Side-chain swaps in a nanobody directed at a phage tail assembly chaperone-like protein

The nanobody covers a surface formed by a short helix near the target's N-terminus, the loops and strand that flank it, and part of a later helix. The target is a phage tail assembly chaperone-like domain-containing protein, possibly represented here by just one domain. All structures and all effects of sequence changes are inferred by computation, not measured.

Target sequence: MRYNMNDALLVWKPDSEYVIRGESYSGLEWQSSDTKPTEEEITAKVTELNNAEPMRLLRVERDKRLAACDWRASSDLTLTNDWKTYRQALRDLPASASPKLDSYAELDLSSVSFPTEPS

Starting nanobody sequence: QVQLQESGGGLVQAGGSLRLSCAASGHTGSITYMGWFRQAPGKEREFVGAISSSGRGRSYADSVKDRFTISRDNAKNTVYLEMNNLKPEDTAVYYCAAVEVPRDSSGSLDPEYYWGQGTQVTVSS

Folding the sequences together gives this model.
Amino acid sequence: MRYNMNDALLVWKPDSEYVIRGESYSGLEWQSSDTKPTEEEITAKVTELNNAEPMRLLRVERDKRLAACDWRASSDLTLTNDWKTYRQALRDLPASASPKLDSYAELDLSSVSFPTEPS
Amino acid sequence: QVQLQESGGGLVQAGGSLRLSCAASGHTGSITYMGWFRQAPGKEREFVGAISSSGRGRSYADSVKDRFTISRDNAKNTVYLEMNNLKPEDTAVYYCAAVEVPRDSSGSLDPEYYWGQGTQVTVSS
């Protein structure tokens, strides 16, 4: 996990007063009058933060694949239906993908079903 | 864009104290929180502590939680790390970080980190 409970609270609760000692919920000392978040609520925010980087890297890879075939869409060329379908599948990919990071914190290409280039 | 400038590093004997400063400049209004990381030779960069934009939320790594104190002065856009009872294992380059967490066009969180150049802390036995 790239982000933890500390990151989640710093993002989610900017106006609350608290101290976190260590990286576990048991180390969270709540010091303001607003309701202390539950561990479950914090875990959901941690998950949201950690999902952002895989998706960002997916969009970087997707845009690279679109760029590799951008020349086919030049106004002096005819973009075939197969290539229109491929490019649309690339544009739609982030809406349905659940990308993951590999052990080097890079996009795990096997976690994403990229469309196959037309022949 | 945000620019970060650390200061206050140096050589200190074990048991001693240092105070690091990190001044933020540029487009600082979007910063969600700031913090300190450190990297010893041959090791990965590790979290030390962080502070919310209001200064009211604070967090510390286990290794430093009773010895280091993070604070901020919002009028100066400056974050401080007070390091007490320093040990040789605290020797590292200390990096200030600022984090913006905008949402991208799909509404997902998209954290951005800004890093300072680092300041060396050396604790001799």

Residues are numbered sequentially along each chain, without an antibody numbering scheme. In the starting model, the binder's CDR1 loop lies against target Asp7, Leu10 and Val11. CDR2 and the adjoining framework pair with the target strand around Tyr18 and Ile20, while CDR3 reaches target Tyr3, Val11, Glu48 and Leu49. Each round makes one swap in the baseline, the best design so far.

Round 1 puts tryptophan in place of Arg58 in CDR2, whose backbone hydrogen-bonds to that of target Tyr18 and Ile20. Relative to the baseline, the variant is predicted to bind worse, and it is set aside. The model cannot place it confidently on the target. A bulky ring may disturb the strand pairing, although backbone contacts alone do not explain a side-chain preference.

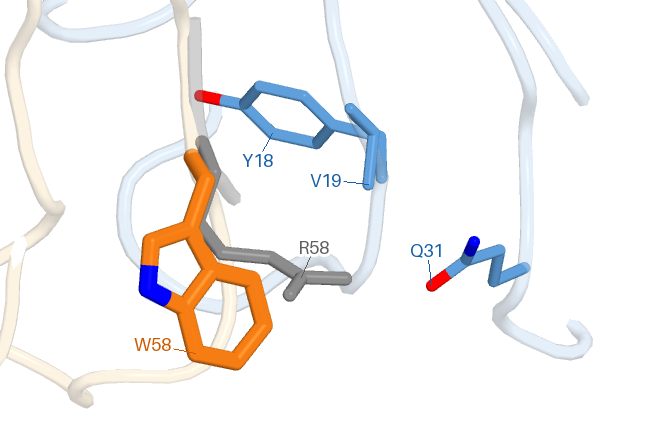
Tryptophan in place of binder Arg58 near target Tyr18, Val19 and Gln31, with the old side chain gray, the new one orange and target residues blue. In every panel, a dashed line is a polar contact in that particular model; only those that persist from model to model count as bonds in the text.

Round 2 tests valine in place of Leu109, a CDR3 residue resting on target Glu48 and Leu49. Following this swap, the binder is predicted to bind more weakly, so leucine stays. No reliable pose emerges. Valine is shorter and branches close to the backbone, so it may fail to reach the helix surface that leucine covers.

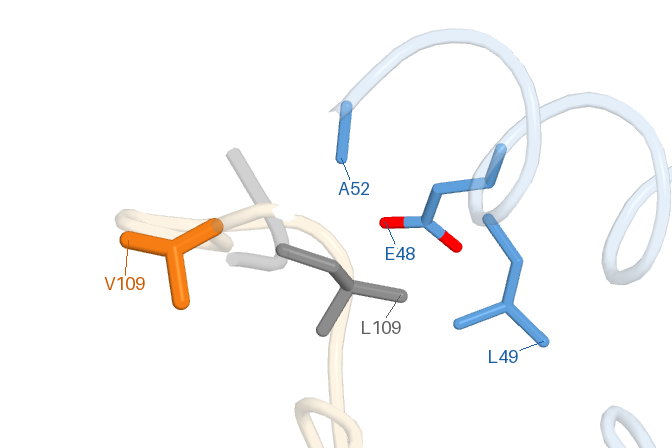
Valine in place of binder Leu109, overlaid on the baseline pose beside target Glu48, Leu49 and Ala52.

Round 3 introduces arginine in place of Pro102 in CDR3, which has no consistent contact with the target. The swap makes predicted binding stronger, and the variant becomes the baseline. Arginine makes no lasting contact either, so the interface does not explain the gain. Removing proline's backbone constraint might let the loop settle more favorably.

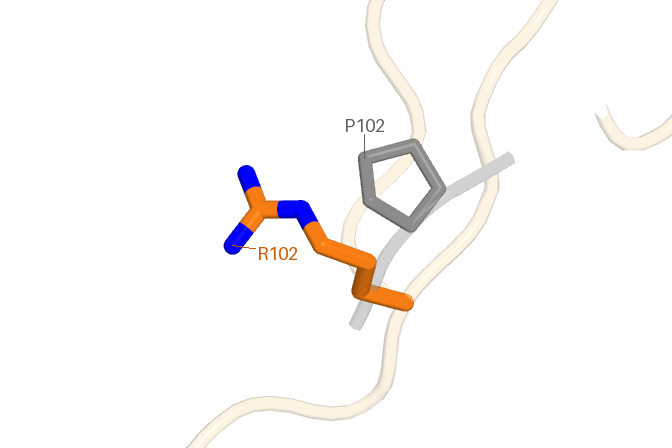
Arginine in place of binder Pro102, with no target residue close enough to be drawn.

Round 4 puts leucine in place of Gly57 in CDR2, which only grazes target Leu10, Ser16 and Tyr18. Introducing leucine sharply decreases the predicted affinity, and the swap is dropped. The binder's position becomes uncertain. The gap between the target's helix and strand is probably too tight for so large a side chain.

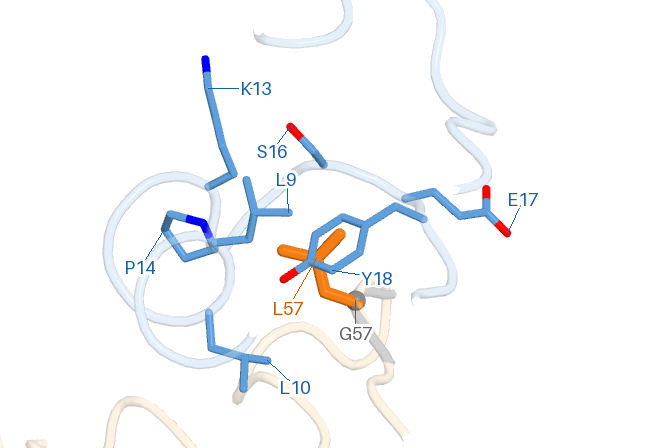
Leucine in place of binder Gly57, overlaid on the baseline pose among target residues including Leu10, Ser16 and Tyr18.

Round 5 tries alanine in place of the same Gly57, again starting from light contact with target Leu10, Ser16 and Tyr18. The binder is now expected to bind much more readily, and this variant becomes the baseline. Alanine packs against target Tyr18, and the pose shifts. Binder Thr32, Phe37 and Tyr60 gain contact with target Pro14, Arg2 and Arg21, respectively. Binder Tyr33 loses its hydrogen bond to target Asp7, binder Arg103 its salt bridge to target Glu48, and binder Ser59 its contact with target Ile20. A methyl group plausibly fills a space that glycine leaves empty and leucine overfills, and it may also steady the backbone.

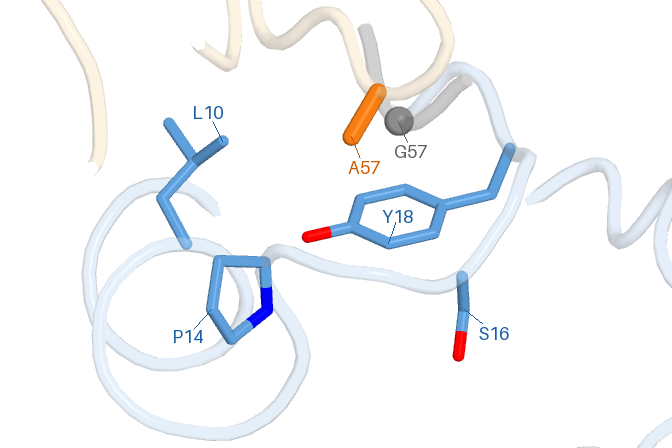
Alanine in place of binder Gly57, with target Leu10, Pro14, Ser16 and Tyr18.

Round 6 tests phenylalanine in place of Leu109, which now lies against target Val11, Trp12, Lys45 and Leu49. The swap weakens modelled binding and is not kept. The ring touches the same residues, but the binder's framework contacts rearrange, with gains at target Glu23 and losses at Arg2 and Arg21. Taken with the valine result, this suggests that the largely hydrophobic patch suits leucine's particular size and shape.

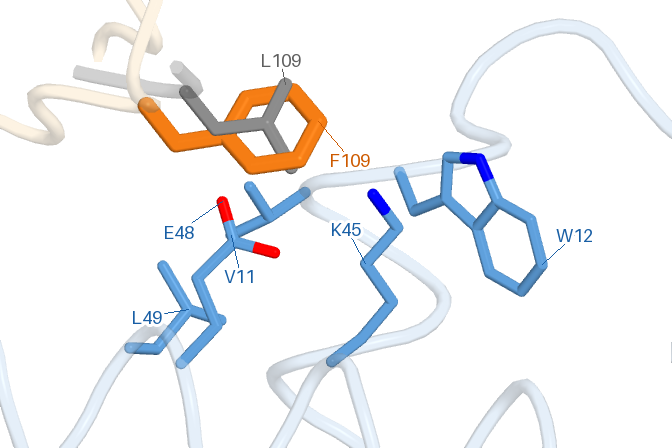
Phenylalanine in place of binder Leu109, with target Val11, Trp12, Lys45, Glu48 and Leu49.

Round 7 places tryptophan at the position of Tyr33, the CDR1 residue covering target Leu10 and Val11. Compared with the baseline, the variant is expected to bind far worse, and it is discarded. Tryptophan keeps the contact with Leu10 but loses Val11. The larger ring system may be unable to lie against the helix as tyrosine does.

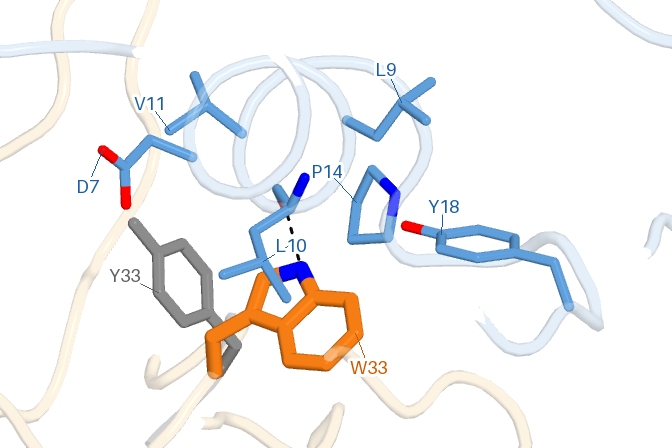
Tryptophan in place of binder Tyr33, near target residues including Asp7, Leu10 and Val11.

Round 8 puts proline in place of Tyr33, at the same contact with target Leu10 and Val11. After this swap, the binder is predicted to bind much more weakly, and the baseline stands. The model finds no dependable pose. Proline removes the aromatic surface and a backbone hydrogen-bond donor, and it may distort the end of CDR1.

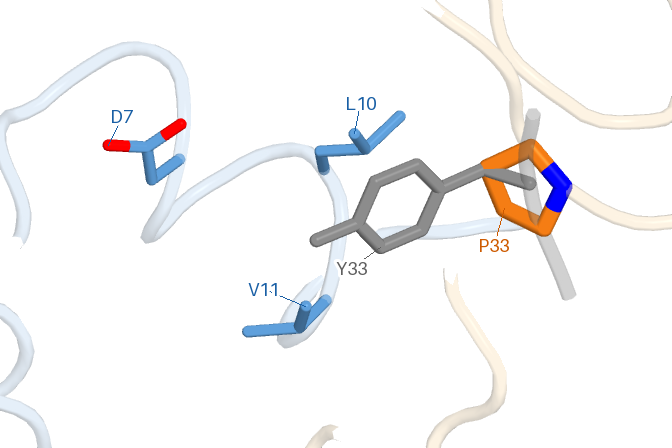
Proline in place of binder Tyr33, with target Asp7, Leu10 and Val11.

Round 9 tries isoleucine in place of Tyr33, again opposite target Leu10 and Val11. This makes computed binding much weaker, so tyrosine is retained. Isoleucine touches both residues, yet the binder loses contacts with target Pro14, Arg2 and Arg21 while gaining others at Ile20 and Glu23. Hydrophobicity alone appears insufficient, and all the substitutions here are consistent with a need for a flat ring of tyrosine's size.

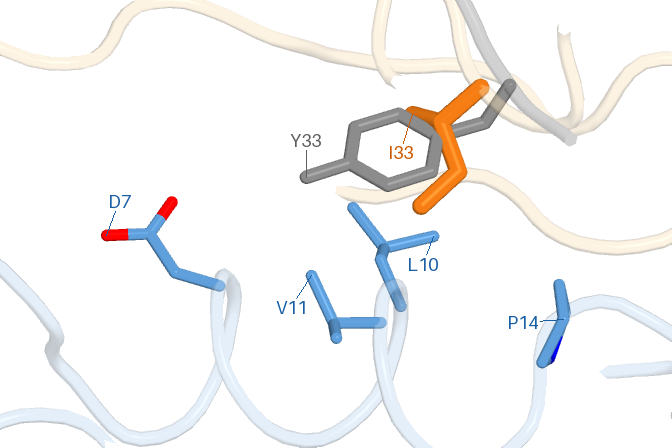
Isoleucine in place of binder Tyr33, with target Asp7, Leu10, Val11 and Pro14.

Round 10 introduces tryptophan in place of Tyr113 in CDR3, which hydrogen-bonds to target Arg2 and Tyr3 and rests against target Arg2 and Arg56. The swap increases the predicted affinity and is carried into the baseline. Tryptophan packs against target Met1, Tyr3 and Arg56 and keeps a hydrogen bond to Tyr3. In the framework, binder Phe37 moves from target Arg2 to Met1, and binder Glu44 forms a salt bridge with Arg2, although some contact with target Arg21 is lost. The broader ring probably covers the N-terminal patch more fully while still offering a hydrogen-bond donor.

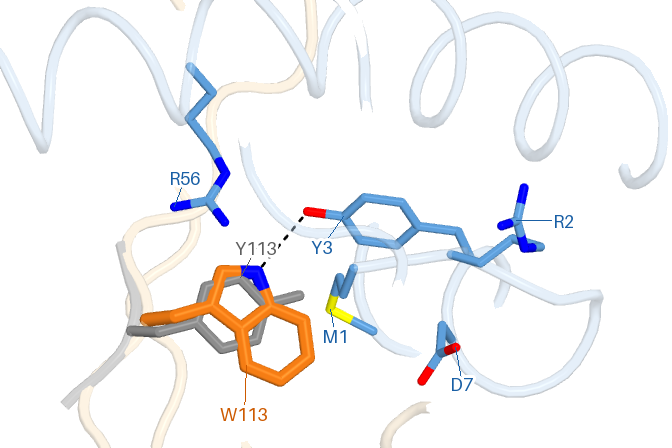
Tryptophan in place of binder Tyr113, with target Met1, Arg2, Tyr3, Asp7 and Arg56.

Round 11 puts leucine in place of Ala50 in CDR2, which just brushes target Leu10. The resulting binder is expected to bind far less readily and is set aside. Leucine reaches target Asn6, Asp7 and Leu10, but binder Phe37 and Glu44 lose their hold on target Met1, Arg2 and Tyr104. The added bulk may act as a wedge, and it brings a nonpolar group against polar side chains.

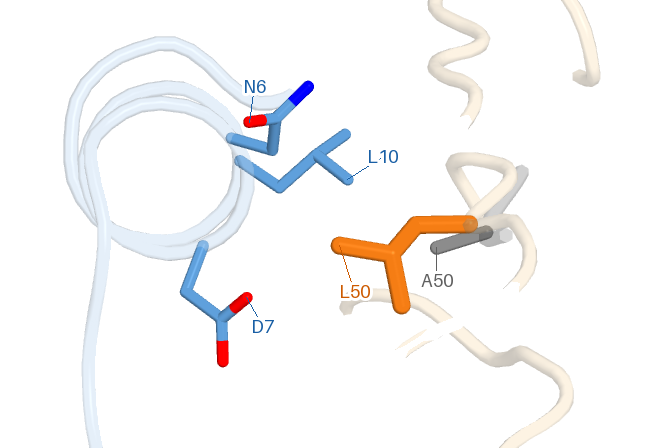
Leucine in place of binder Ala50, with target Asn6, Asp7 and Leu10.

Round 12 tests serine in place of Gly29, a CDR1 residue with no regular target contact. The swap has essentially no effect on predicted binding, and glycine stays. Serine also remains clear of the target, which probably explains why the small polar addition matters little.

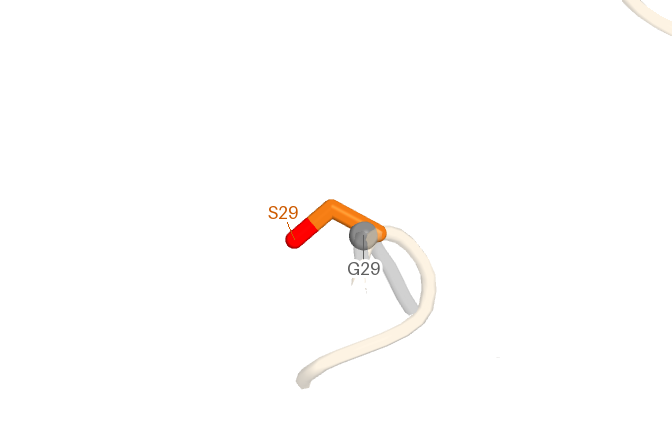
Serine in place of binder Gly29, with no target residue near enough to be shown.

Round 13 tries phenylalanine in place of Trp113, which lies against target Met1, Tyr3 and Arg56 and hydrogen-bonds to Tyr3. Relative to the baseline, this variant is predicted to bind worse, and it is not adopted. Phenylalanine packs against target Arg2, Tyr3 and Arg56 but lacks the Met1 contact and the hydrogen bond. The salt bridge from binder Glu44 to target Arg2 also disappears. Both ring area and a polar group seem to matter here.

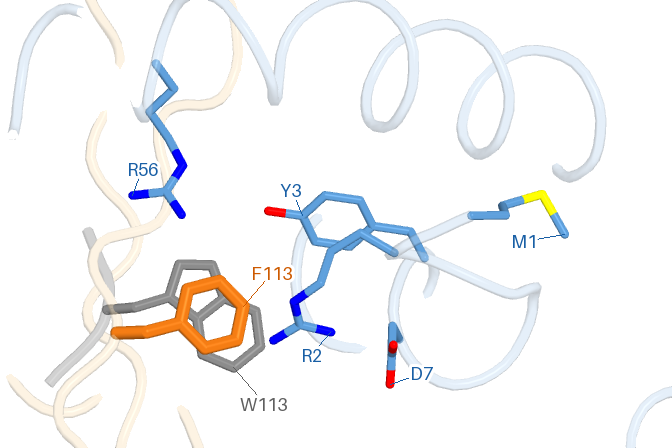
Phenylalanine in place of binder Trp113, with target Met1, Arg2, Tyr3, Asp7 and Arg56.

Round 14 puts tyrosine in place of Val101, a CDR3 residue touching target Val11. Following the swap, modelled binding is much weaker, so valine remains. Tyrosine hydrogen-bonds to target Asp7 and contacts Asp7, Leu10 and Val11, but the pose shifts. Binder Thr32, Tyr33 and Phe37 lose contact with target Pro14, Val11 and Met1, respectively. The new ring likely competes with binder Tyr33 for the same helix face.

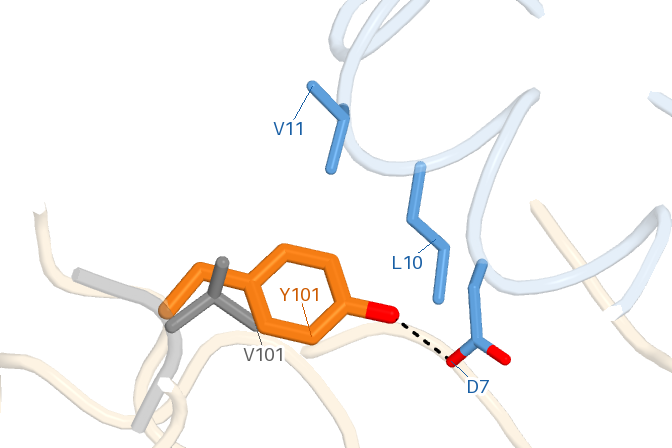
Tyrosine in place of binder Val101 beside target Asp7, Leu10 and Val11, with the old binder overlaid on the new pose.

Round 15 tests lysine in place of Arg58, whose backbone still pairs with target Tyr18 and Ile20. The swap makes predicted binding weaker and is dropped. The pairing survives, while more distant framework contacts with target Met1, Arg2 and Tyr104 are lost. The local contacts do not explain this, but positive charge alone seems not to account for arginine's advantage.

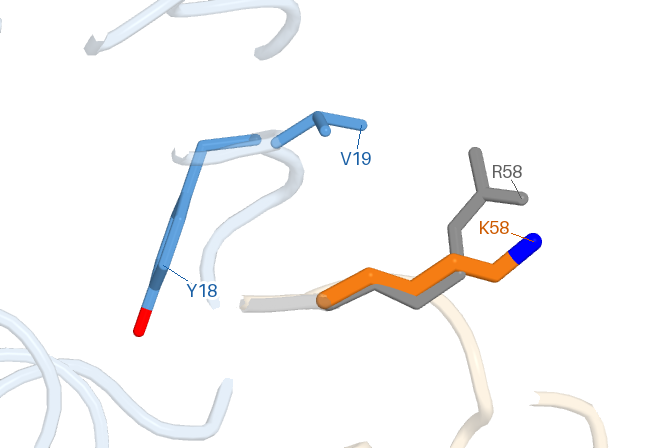
Lysine in place of binder Arg58, with target Tyr18 and Val19.

Round 16 introduces valine in place of Thr32 in CDR1, which rests on target Pro14. This decreases the computed affinity, and threonine is kept. Valine touches Pro14 as well, so the contacts give no explanation. Because the side chains are similar in shape, threonine's hydroxyl may help through solvation or by supporting the loop.

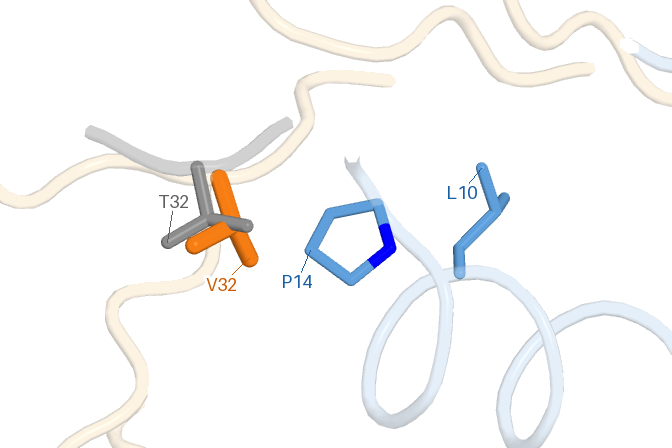
Valine in place of binder Thr32, with target Leu10 and Pro14.

Round 17 puts isoleucine in place of Trp113, the ring that covers target Met1, Tyr3 and Arg56. The binder is now predicted to bind much less readily, and the baseline is unchanged. Isoleucine only skims target Arg2, and the framework contacts with target Met1, Arg2 and Tyr104 are lost. A compact aliphatic side chain apparently cannot span the patch that the aromatic residues reach.

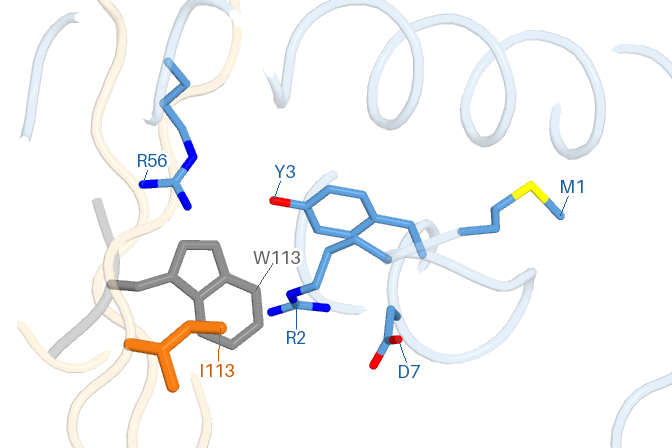
Isoleucine in place of binder Trp113, with target Met1, Arg2, Tyr3, Asp7 and Arg56.

Round 18 tries lysine in place of Arg103 in CDR3, which makes only slight contact with target Trp12. The swap has no appreciable effect on predicted binding, and arginine stays. Lysine makes no persistent contact. With the earlier salt bridge to target Glu48 already gone, this position probably contributes little directly.

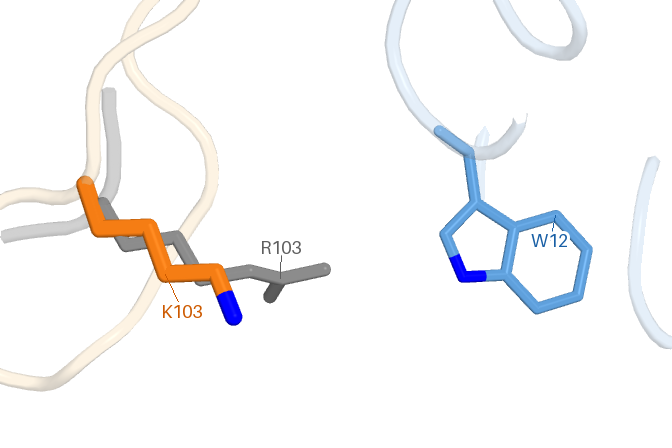
Lysine in place of binder Arg103, with target Trp12.

The best design overall carries alanine in place of Gly57, arginine in place of Pro102 and tryptophan in place of Tyr113. It is predicted to bind far better than the starting nanobody, and its interface is modelled with confidence.

Final nanobody sequence: QVQLQESGGGLVQAGGSLRLSCAASGHTGSITYMGWFRQAPGKEREFVGAISSSGRARSYADSVKDRFTISRDNAKNTVYLEMNNLKPEDTAVYYCAAVEVRRDSSGSLDPEWYWGQGTQVTVSS

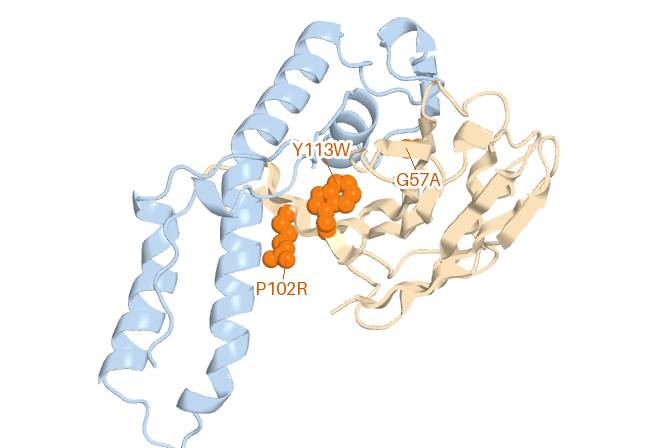
The whole final complex, with the target pale blue, the binder pale orange and the side chains that differ from the start as orange spheres.

The predictions favor a binder that pairs its backbone with the target's strand and fits closely against the neighboring helix. Binder Arg56, Arg58 and Tyr60 provide the pairing from target Tyr18 to Gly22, and binder Arg56 adds a salt bridge to target Glu17. Binder position 57 favors alanine, just large enough to meet target Tyr18. Along the helices, the preferred binder residues are tyrosine at 33 over target Leu10 and Val11, compact valine at 101 beside Val11, and leucine at 109 against Val11 and Trp12. At the target's N-terminus, the predictions favor a broad, hydrogen-bonding tryptophan at binder position 113, accompanied by framework Phe37 and Glu44.

For reasons the contacts leave open, they also favor threonine at binder position 32 and arginine at 58 and 102, while the conservative swaps at 29 and 103 are tolerated. They disfavor bulky side chains at 50, 57 and 101, each tested replacement for Tyr33 or Leu109, and smaller residues at 113. Extra contacts at one position tend not to help when they displace those made by the rest of the binder.